# Design review: a nanobody against a DUF4347 domain

The target is a DUF4347 domain-containing protein from Cyanophyceae.

Target sequence: MIALDTQEVASDATTLASYTLVVIDTAVEDYPFLVDGVVQGATVLVLDRDRDGIEQTSQAILDLGCNVTSLHLVAHGSPGCLHLGNTELSLQTIESYSLHLTSWFLPSWFYASQNSVIPTLYLYSCCAVSGEAGAELMHRLHDLTGARVAASTVPLGAVDQVNNWELNAVIATRSTDAFTPQLPFLADTLANYAGVLV

Starting nanobody, numbered sequentially along the chain: QVQLQESGGGLVQPGGSLRLSCAASGRIPNIVAASWFRQAPGKEREFVAVAISLGGKTFYADSVQGRFTVSRDDAKNTVYLQMNSLKPEDTAVYYCAIYGIYRGGEQYPYWGQGTQVTVSS

The two are predicted to dock like this:
């Protein structure tokens, strides 16, 4: 009897996409190109630039049944500050969003006995995570969300005509946990996106 | 710290109803979620229902969907579980739990002491 678990392999790939929310801010260059390149099964939220982006994100998570385990914030930032719709996520604002942030990954309260999926928050702005303030912002996001936080210390996208999508900065509860970032975009989209995320 | 006390348990016949209460006292945090769990003898604690503060959303275990209703009265700092159409398999100790955030950064799940519910003819 072959002990292959083909059901688990297929379920893991499909399950991850179905628990993925990709939030895209409209200040991102050519954001429709990124929208069109999101993998099948993932949910896309394009932020209304005139509304609070954290509130819109929270509402999308609630509408998905609080079942998101992979959340991607595709947006620009400035030092220590992520721009989302008409608001900023920074050390100055993070406490006022504590109810939102702690609610983003509540599925662990609903699972019967085991939640083997570690929730992950992906930040696509290197500026937001830069410097002492940015490093602290990542830690505060980890503390409030309970999620692993992954970001890049350098710009993503078409940097010097080389498409870089490496997420090299990670905050996690256990430093020994293996982690391979799962980007929610088709390979052709990653290769051909002409913008830069800062 | 918040202290949680359940009440309203007891003996009830099959098909009957009970309403459990969970009163929060002491230093009450910003409540992110309020939930009910239960544990039958010899079994592991299992999820029953949750009321999420953001958006007012509620979720239920399949075994109680349509029969149980979770609600909150924030003015009284109390969480309720209305249990209708009770069955012998609903017999358990019911626990209230709150996930909360204090100003000053502390965040913990907090548990009540439990209240016994027995469904028997």
């Amino acid at each position: 009897m072959i002990a292959l678990d083909t059901q688990e392999v297929a379920s893991d790939a499909t399950t991850l996409a179905s628990y993925t929310l990709v939030v895209i801010d409209t200040a991102v260059e050519d954001y429709p190109f990124l929208v069109d390149g999101v993998v099948q099964g993932a949910t896309v939220l394009v932020l209304d630039r005139d509304r609070d982006g954290i509130e819109q994100t929270s509402q999308a998570i609630l509408d998905l049944g609080c079942n998101v385990t992979s959340l991607h914030l595709v947006a620009h930032g400035s030092p220590g500050c992520l721009h989302l719709g008409n608001t900023e996520l920074s050390l100055q604002t993070i406490e006022s969003y504590s109810l939102h942030l702690t609610s983003w990954f509540l599925p662990s309260w609903f699972y019967a006995s085991q939640n083997s999926v570690i929730p992950t928050l992906y930040l696509y702005s290197c500026c937001a995570v830069s410097g002492e303030a940015g490093a602290e912002l990542m830690h505060r996001l980890h503390d409030l969300t309970g999620a692993r936080v992954a970001a890049s210390t350098v710009p993503l996208g078409a940097v010097d005509q080389v498409n870089n999508w490496e997420l090299n900065a990670v905050i996690a509860t256990r430093s020994t946990d293996a982690f391979t970032p799962q980007l929610p975009f088709l390979a052709d989209t990653l290769a051909n996106y002409a913008g830069v995320l800062v | 710290q918040v202290q949680l006390q359940e009440s309203g348990g007891g003996l009830v016949q099959p098909g009957g109803s009970l309403r459990l209460s969970c009163a929060a006292s002491g230093r009450i945090p910003n409540i992110v979620a309020a939930s009910w769990f239960r544990q039958a003898p010899g079994k592991e604690r299992e999820f029953v229902a949750v009321a999420i503060s953001l958006g007012g959303k509620t979720f239920y275990a399949d075994s109680v969907q349509g029969r149980f209703t979770v609600s909150r009265d924030d003015a009284k700092n109390t969480v309720y579980l209305q249990m209708n159409s009770l069955k012998p398999e609903d017999t358990a100790v019911y626990y209230c739990a709150i996930y909360g955030i204090y100003r000053g950064g502390e965040q913990y799940p907090y548990w009540g002491q439990g209240t016994q519910v027995t469904v028997s003819s």

Every structure and outcome here comes from prediction, and no affinity has been measured.

## 1. Position 32

The first mutant changes CDR1 valine 32 to serine. In the starting design, which serves as the template, the valine rests against the target's helical Leu99, Thr102 and Ser103.

The predicted outcome for engagement of the target is a loss, so the template stays. Serine only grazes those residues, and binder Gln107 loses its hydrogen bond to the target's Asp143 backbone. A small polar side chain probably leaves this patch underfilled.

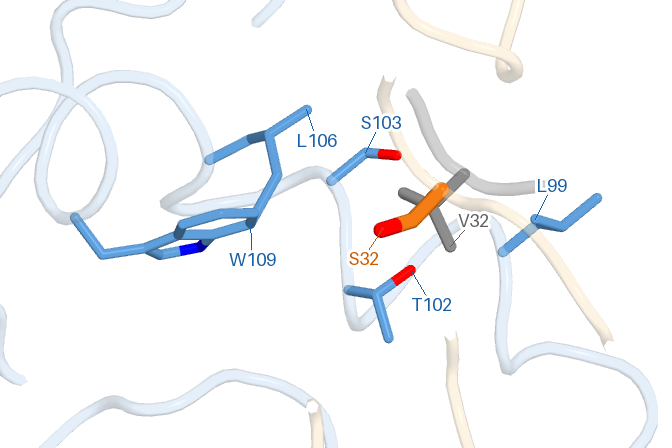
Valine 32 to serine near target Leu99, Thr102 and Ser103, with the old side chain gray, the new one orange and target residues blue. In every panel, a dashed line is a polar contact in that particular model; the discussion ignores those that don't recur across predictions.

## 2. Positions 31 and 52

The binder is changed by isoleucine 31 to valine in CDR1 and isoleucine 52 to tyrosine in CDR2. Ile31 hardly reaches target Leu99, while Ile52 meets target Cys66, Leu106 and Phe110.

What follows for predicted binding is severe impairment, and both are dropped. The pose shifts, Tyr52 lacks the Phe110 contact, and binder Gln107 loses its hydrogen bond. The ring may be too bulky here, though its effect is not isolated.

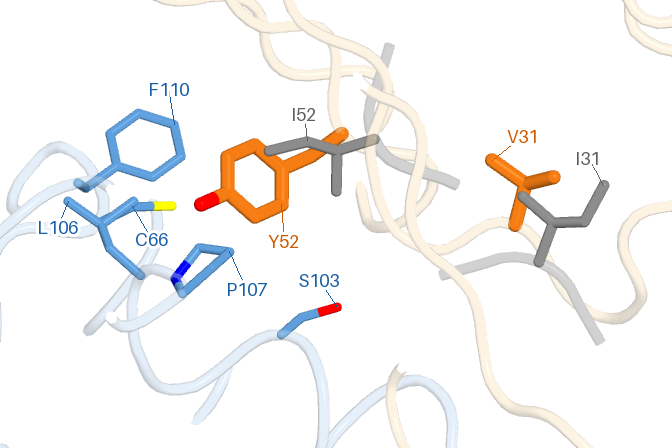
Isoleucine 52 to tyrosine and isoleucine 31 to valine, with target Cys66, Leu106 and Phe110.

## 3. Position 32

This mutant takes valine 32 to isoleucine, adding one carbon against target Leu99, Thr102 and Ser103.

Predicted affinity is essentially unaltered, and valine stays. Isoleucine keeps Thr102 and Ser103 but gives up Leu99, and binder Ile101 leaves Thr102. Taken with the serine result, this suggests that a branched nonpolar residue suits the site and that extra length buys nothing.

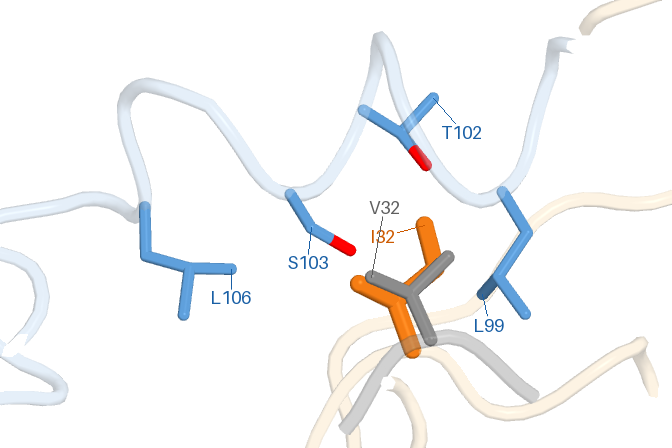
Valine 32 to isoleucine beside target Leu99, Thr102 and Ser103.

## 4. Position 55

The mutation is glycine 55 to phenylalanine in CDR2, where the glycine only brushes target Leu62.

Under this mutation, predicted affinity moves upward, and the mutant becomes the template. The ring lies on the target's helical Ser58, Gln59 and Leu62, probably burying surface that glycine leaves open. Elsewhere, target Phe110 gains a contact with binder Ala97 and loses one with binder Phe47.

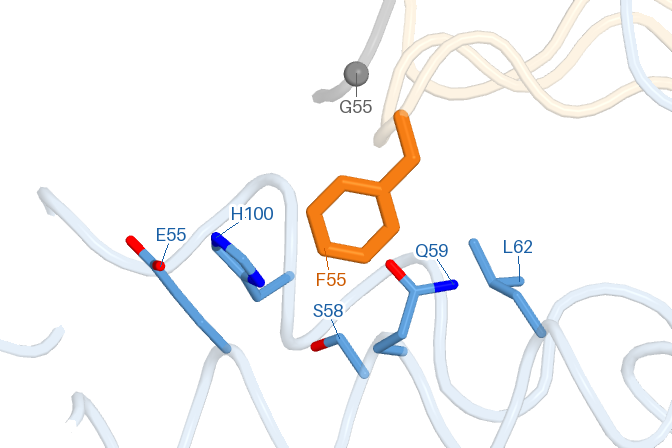
Glycine 55 to phenylalanine against target Ser58, Gln59 and Leu62.

## 5. Positions 53, 55 and 99

This mutant combines serine 53 to arginine and phenylalanine 55 to leucine in CDR2 with tyrosine 99 to phenylalanine in CDR3. On the target, Ser53 touches Leu99, Phe55 covers Ser58, Gln59 and Leu62, and Tyr99 meets Trp109 and Phe110.

This form is predicted to grip the target less tightly and is set aside. Arg53 keeps the same partner, Leu55 no longer reaches Ser58, and Phe99 trades Phe110 for target Leu106. Reduced helix coverage is one plausible cause among the three changes.

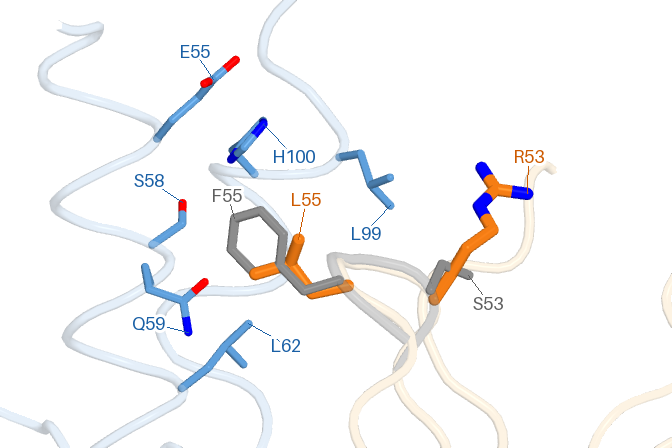
Phenylalanine 55 to leucine and serine 53 to arginine, with target Ser58, Gln59, Leu62 and Leu99.

## 6. Positions 57, 99 and 107

The mutations are lysine 57 to arginine in CDR2, and tyrosine 99 to leucine and glutamine 107 to lysine in CDR3. Lys57 touches target Leu62 and forms a salt bridge with target Asp63. Tyr99 meets target Trp109 and Phe110, and Gln107 hydrogen-bonds to the target's Asp143 backbone.

The computed outcome for engagement is an improvement, and all three enter the template. Arg57 preserves the lysine's contacts, binder Leu99 keeps Phe110, and Lys107 lies against Trp109, a good partner for a long cationic chain. Binder Tyr102 now touches Asp143, and binder Arg103 pairs with target Glu95. The gain may reflect CDR3 settling differently, with no single mutation clearly responsible.

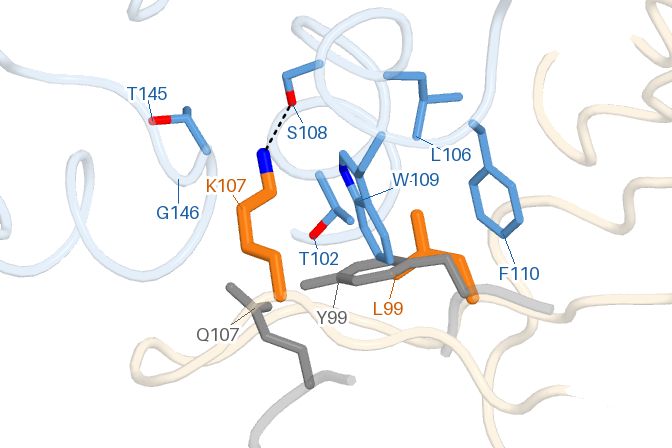
Glutamine 107 to lysine and tyrosine 99 to leucine near target Trp109 and Phe110, with the old binder laid onto the new pose.

## 7. Positions 55, 59 and 102

The binder is changed by phenylalanine 55 to asparagine, phenylalanine 59 to leucine and tyrosine 102 to tryptophan. In CDR2, Phe55 spans target Glu55, Ser58, Gln59 and Leu62, while Phe59 meets target Leu62, Gly65, Cys66 and Tyr111. In CDR3, Tyr102 touches target Thr102, Asp143 and Gly146.

What follows for modelled binding is impairment, and the template stands. Asn55 hydrogen-bonds to Gln59 but covers less helix, and Leu59 retains only Gly65 and Cys66. Trp102 reaches further, to target Trp109 and Leu144, which apparently cannot offset the loss of two CDR2 rings.

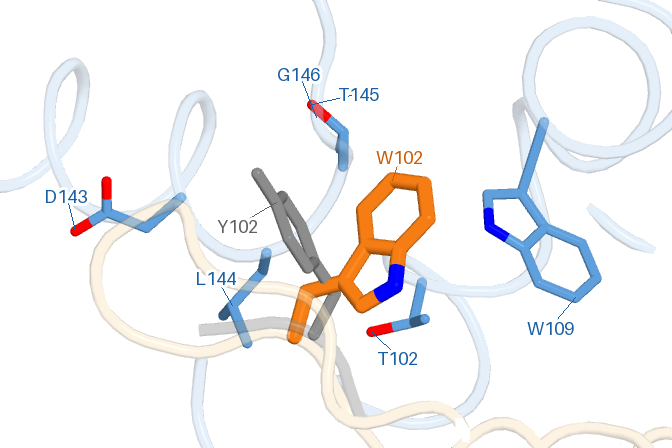
Tyrosine 102 to tryptophan among target Thr102, Trp109, Asp143 and Leu144.

## 8. Positions 31, 99 and 102

This mutant takes isoleucine 31 to valine, leucine 99 to valine and tyrosine 102 to valine. Ile31 grazes target Leu99, the binder's own Leu99 touches target Phe110, and Tyr102 adds a backbone hydrogen bond to its packing on target Thr102.

Predicted affinity is compromised, so none is kept. Val99 touches both Trp109 and Phe110 on the target, but Val102 finds no stable partner, and binder Arg103 loses its salt bridge. A loosened CDR3 could explain the decline.

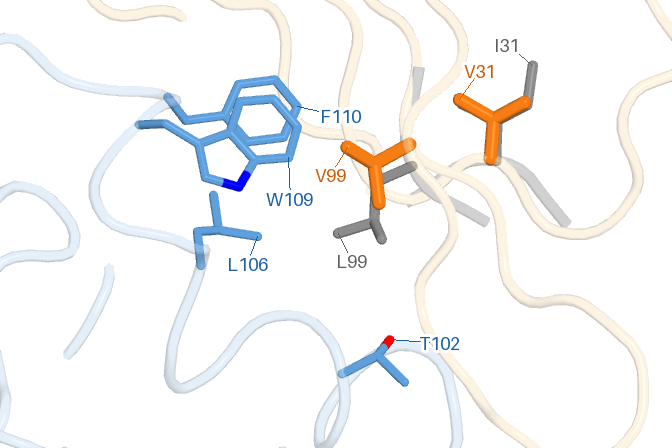
Leucine 99 to valine and isoleucine 31 to valine, with target Leu106, Trp109 and Phe110.

## 9. Position 55

The mutation is phenylalanine 55 to serine, replacing the ring that covers target Glu55, Ser58, Gln59 and Leu62.

Under this mutation, computed affinity moves downward, and phenylalanine stays. Serine scarcely reaches Leu62, and binder Leu54 loses its contact with that residue too. Together with the glycine comparison, this single change supports a need for nonpolar bulk here.

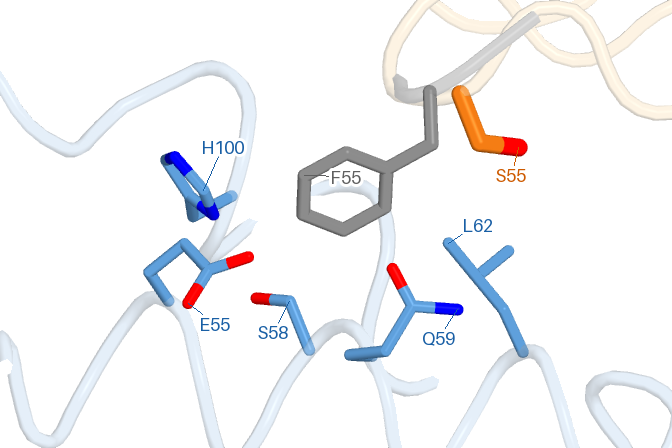
Phenylalanine 55 to serine beside target Ser58, Gln59 and Leu62.

## 10. Positions 101 and 109

This CDR3 mutant pairs isoleucine 101 to leucine with proline 109 to leucine. Ile101 sits on target Ser98 and Leu99, while Pro109 has no lasting contact.

This form is predicted to grip the target more tightly and becomes the template. Leu101 keeps only Ser98, but Leu109 reaches target Phe110, and binder Phe37 replaces Phe47 against target Tyr111. The binder's Arg103 salt bridge disappears. Added packing around the target's aromatics may outweigh that loss, although neither mutation is tested alone.

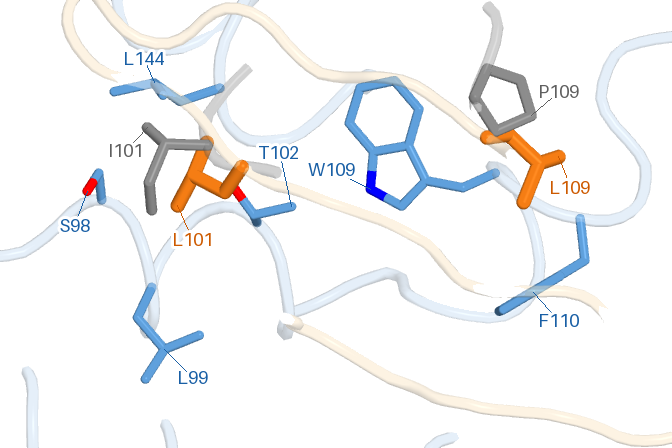
Isoleucine 101 to leucine and proline 109 to leucine, with target Ser98, Leu99 and Phe110.

## 11. Position 35

The mutation is serine 35 to arginine in CDR1, where the serine touches target Phe110.

The predicted outcome for engagement is no real change, and serine stays. Arginine keeps Phe110, adding a salt bridge to target Asp5 and a hydrogen bond to target Tyr111. The cost of desolvating and ordering a long charged chain may cancel these gains.

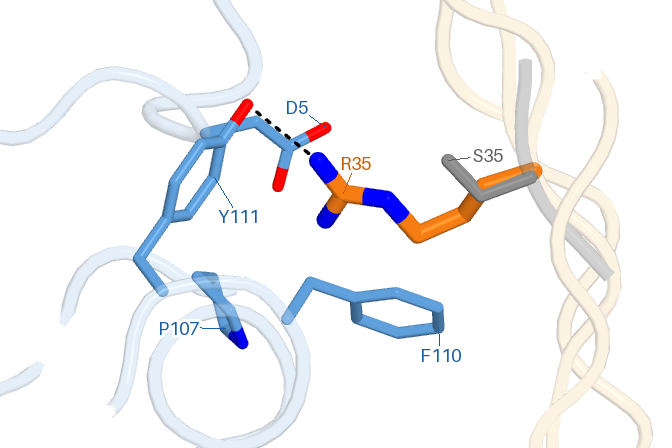
Serine 35 to arginine with target Asp5, Phe110 and Tyr111.

## 12. Positions 32, 54 and 107

The binder is changed by valine 32 to arginine, leucine 54 to glutamate and lysine 107 to alanine. On the target, Val32 covers Leu99, Thr102 and Ser103, and Leu54 meets Leu62, Leu99 and His100. Lys107 touches Thr102 and Trp109 and hydrogen-bonds to the Asp143 backbone.

What follows for predicted binding is severe impairment, and the mutant is discarded. No reliable pose emerges, so its contacts cannot be read. Placing two charges against a largely nonpolar patch is a likely cause, though the shortened residue 107 may contribute.

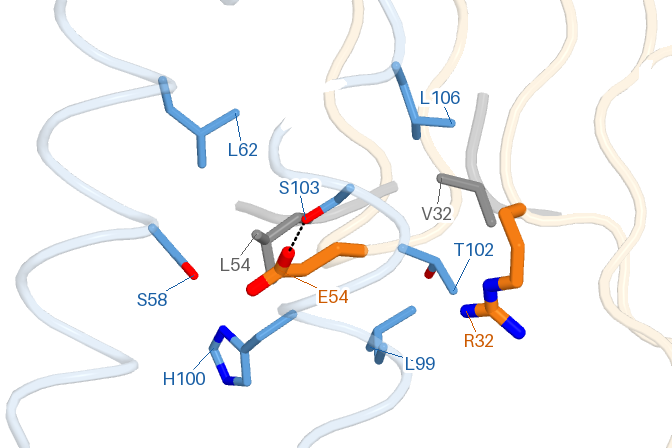
Leucine 54 to glutamate and valine 32 to arginine, with target Leu62, Leu99, His100 and Thr102.

## 13. Positions 57, 99 and 101

This mutant carries arginine 57 to leucine, leucine 99 to phenylalanine and leucine 101 to glutamine. Arg57 pairs with target Asp63 and both touches target Leu62 and hydrogen-bonds to its backbone. Binder Leu99 now meets target Trp109, and Leu101 meets target Ser98.

Computed affinity is compromised, leaving the template in place. Phe99 spreads over target Leu106, Trp109 and Phe110, but Leu57 retains only the Leu62 packing, and Gln101 makes glancing contacts. Losing the arginine's polar bonds plausibly contributes.

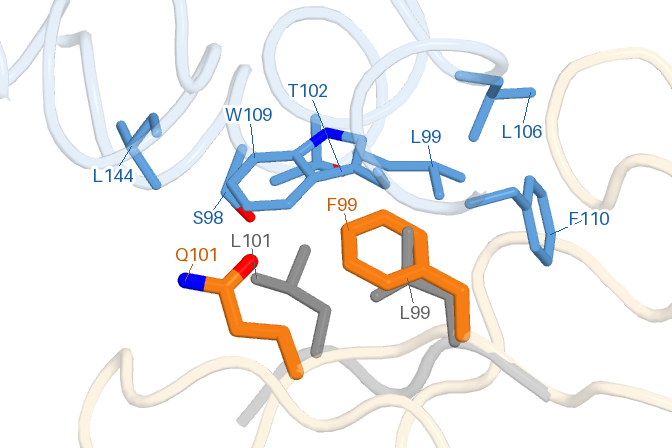
Leucine 99 to phenylalanine and leucine 101 to glutamine, with target Ser98, Leu106, Trp109 and Phe110.

## 14. Positions 99, 104 and 109

The CDR3 mutations are leucine 99 to phenylalanine, glycine 104 to tyrosine and leucine 109 to asparagine. The leucines touch target Trp109 and Phe110 respectively, and Gly104 skims target Glu95 and Arg140.

Under these mutations, predicted affinity moves downward, and none is retained. Phe99 again contacts more, but Tyr104 only brushes Glu95, Asn109 has no steady partner, and binder Ala97 leaves Phe110. Thinner aliphatic packing on Phe110 may be responsible. Phe99 itself is also suspect, since all three mutants carrying it fare worse, but it is never isolated.

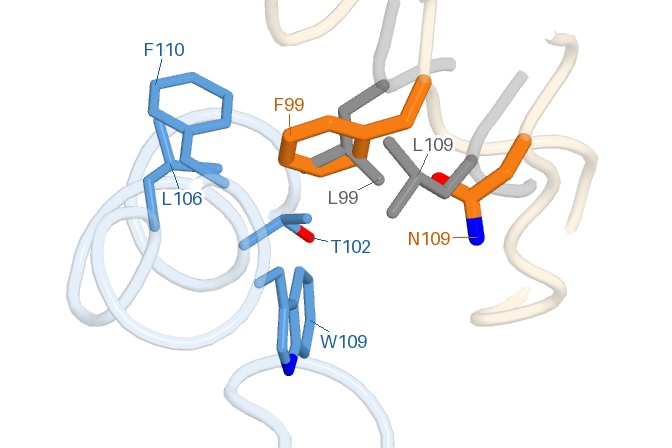
Leucine 99 to phenylalanine and leucine 109 to asparagine near target Leu106, Trp109 and Phe110.

## 15. Positions 52 and 107

This mutant combines isoleucine 52 to valine with lysine 107 to asparagine. Ile52 touches target Leu106, while Lys107 meets target Thr102, Trp109 and the Asp143 backbone.

This form is expected to grip the target about as tightly, and the template is unchanged. Val52 keeps Leu106, and Asn107 keeps only Trp109. The lysine's charge and hydrogen bond therefore seem dispensable, at least alongside Val52.

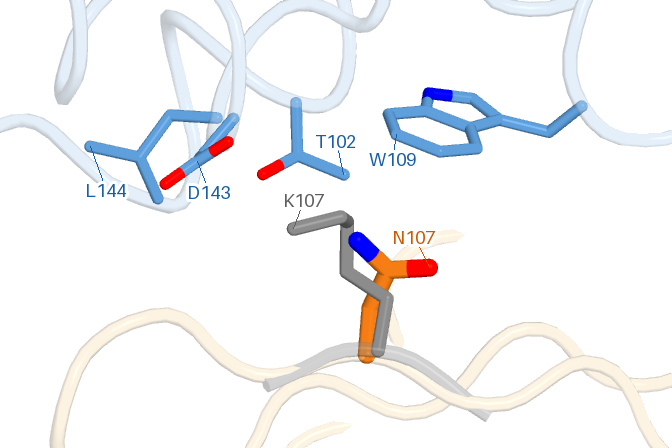
Lysine 107 to asparagine with target Thr102, Trp109 and Asp143.

## 16. Positions 50, 55 and 102

The mutations are valine 50 to lysine and phenylalanine 55 to methionine in CDR2, with tyrosine 102 to phenylalanine in CDR3. Val50 grazes target Leu106, Phe55 covers target Glu55, Ser58, Gln59, Leu62 and His100, and Tyr102 now lacks a steady contact.

The modelled outcome for engagement is a loss, so the template remains. The pose shifts, Lys50 hydrogen-bonds to the target's Gly65 backbone, Met55 misses Glu55 and His100, and Phe102 stays unengaged. Binder Ile52 leaves Leu106, and binder Lys107 leaves target Trp109. Either the new charge or the missing ring could unsettle the fit.

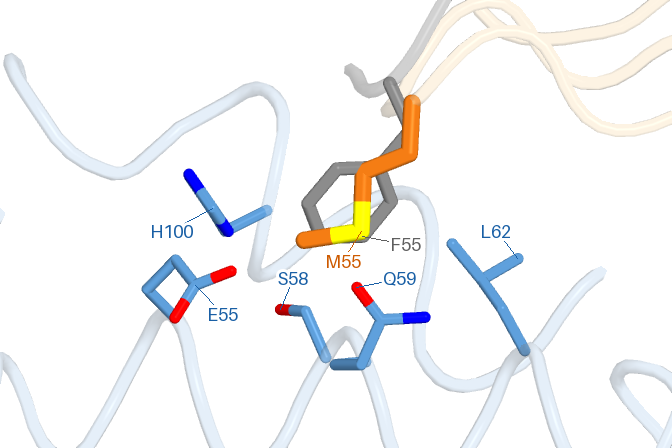
Phenylalanine 55 to methionine against target Ser58, Gln59 and Leu62.

## The final design and what the target favors

The best design is mutant 10, which carries Phe55, Arg57, Leu99, Leu101, Lys107 and Leu109. It is predicted to bind far better than the start, with a confidently modelled interface.

Final sequence: QVQLQESGGGLVQPGGSLRLSCAASGRIPNIVAASWFRQAPGKEREFVAVAISLFGRTFYADSVQGRFTVSRDDAKNTVYLQMNSLKPEDTAVYYCAILGLYRGGEKYLYWGQGTQVTVSS

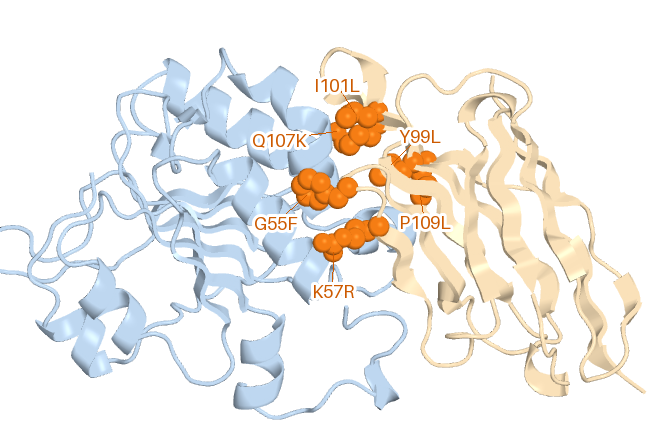
The final complex, with the target pale blue, the binder pale orange and side chains that differ from the start as orange spheres.

The predictions favor nonpolar coverage of the target's helices. The clearest preference is binder Phe55 over target Ser58, Gln59 and Leu62, as every mutant replacing it fares worse. Beside it, the favored designs keep binder Leu54 on Leu62 and a positive residue at 57 facing target Asp63. Binder position 32 suits valine or isoleucine against target Thr102 and Ser103, and position 52 takes either against target Leu106.

Around the target's Trp109, Phe110 and Tyr111, the best model places binder leucines at 99 and 109, supported by framework Phe37, though the leucines arrive only in combination with other mutations. Binder positions 35 and 107 appear more tolerant.

The predictions argue against serine at binder position 32 or 55 and, less directly, against charges at 32 and 54 or tyrosine at 52. They also give little reason to trade packing for new polar bonds, since even an added salt bridge at position 35 brings no computed gain.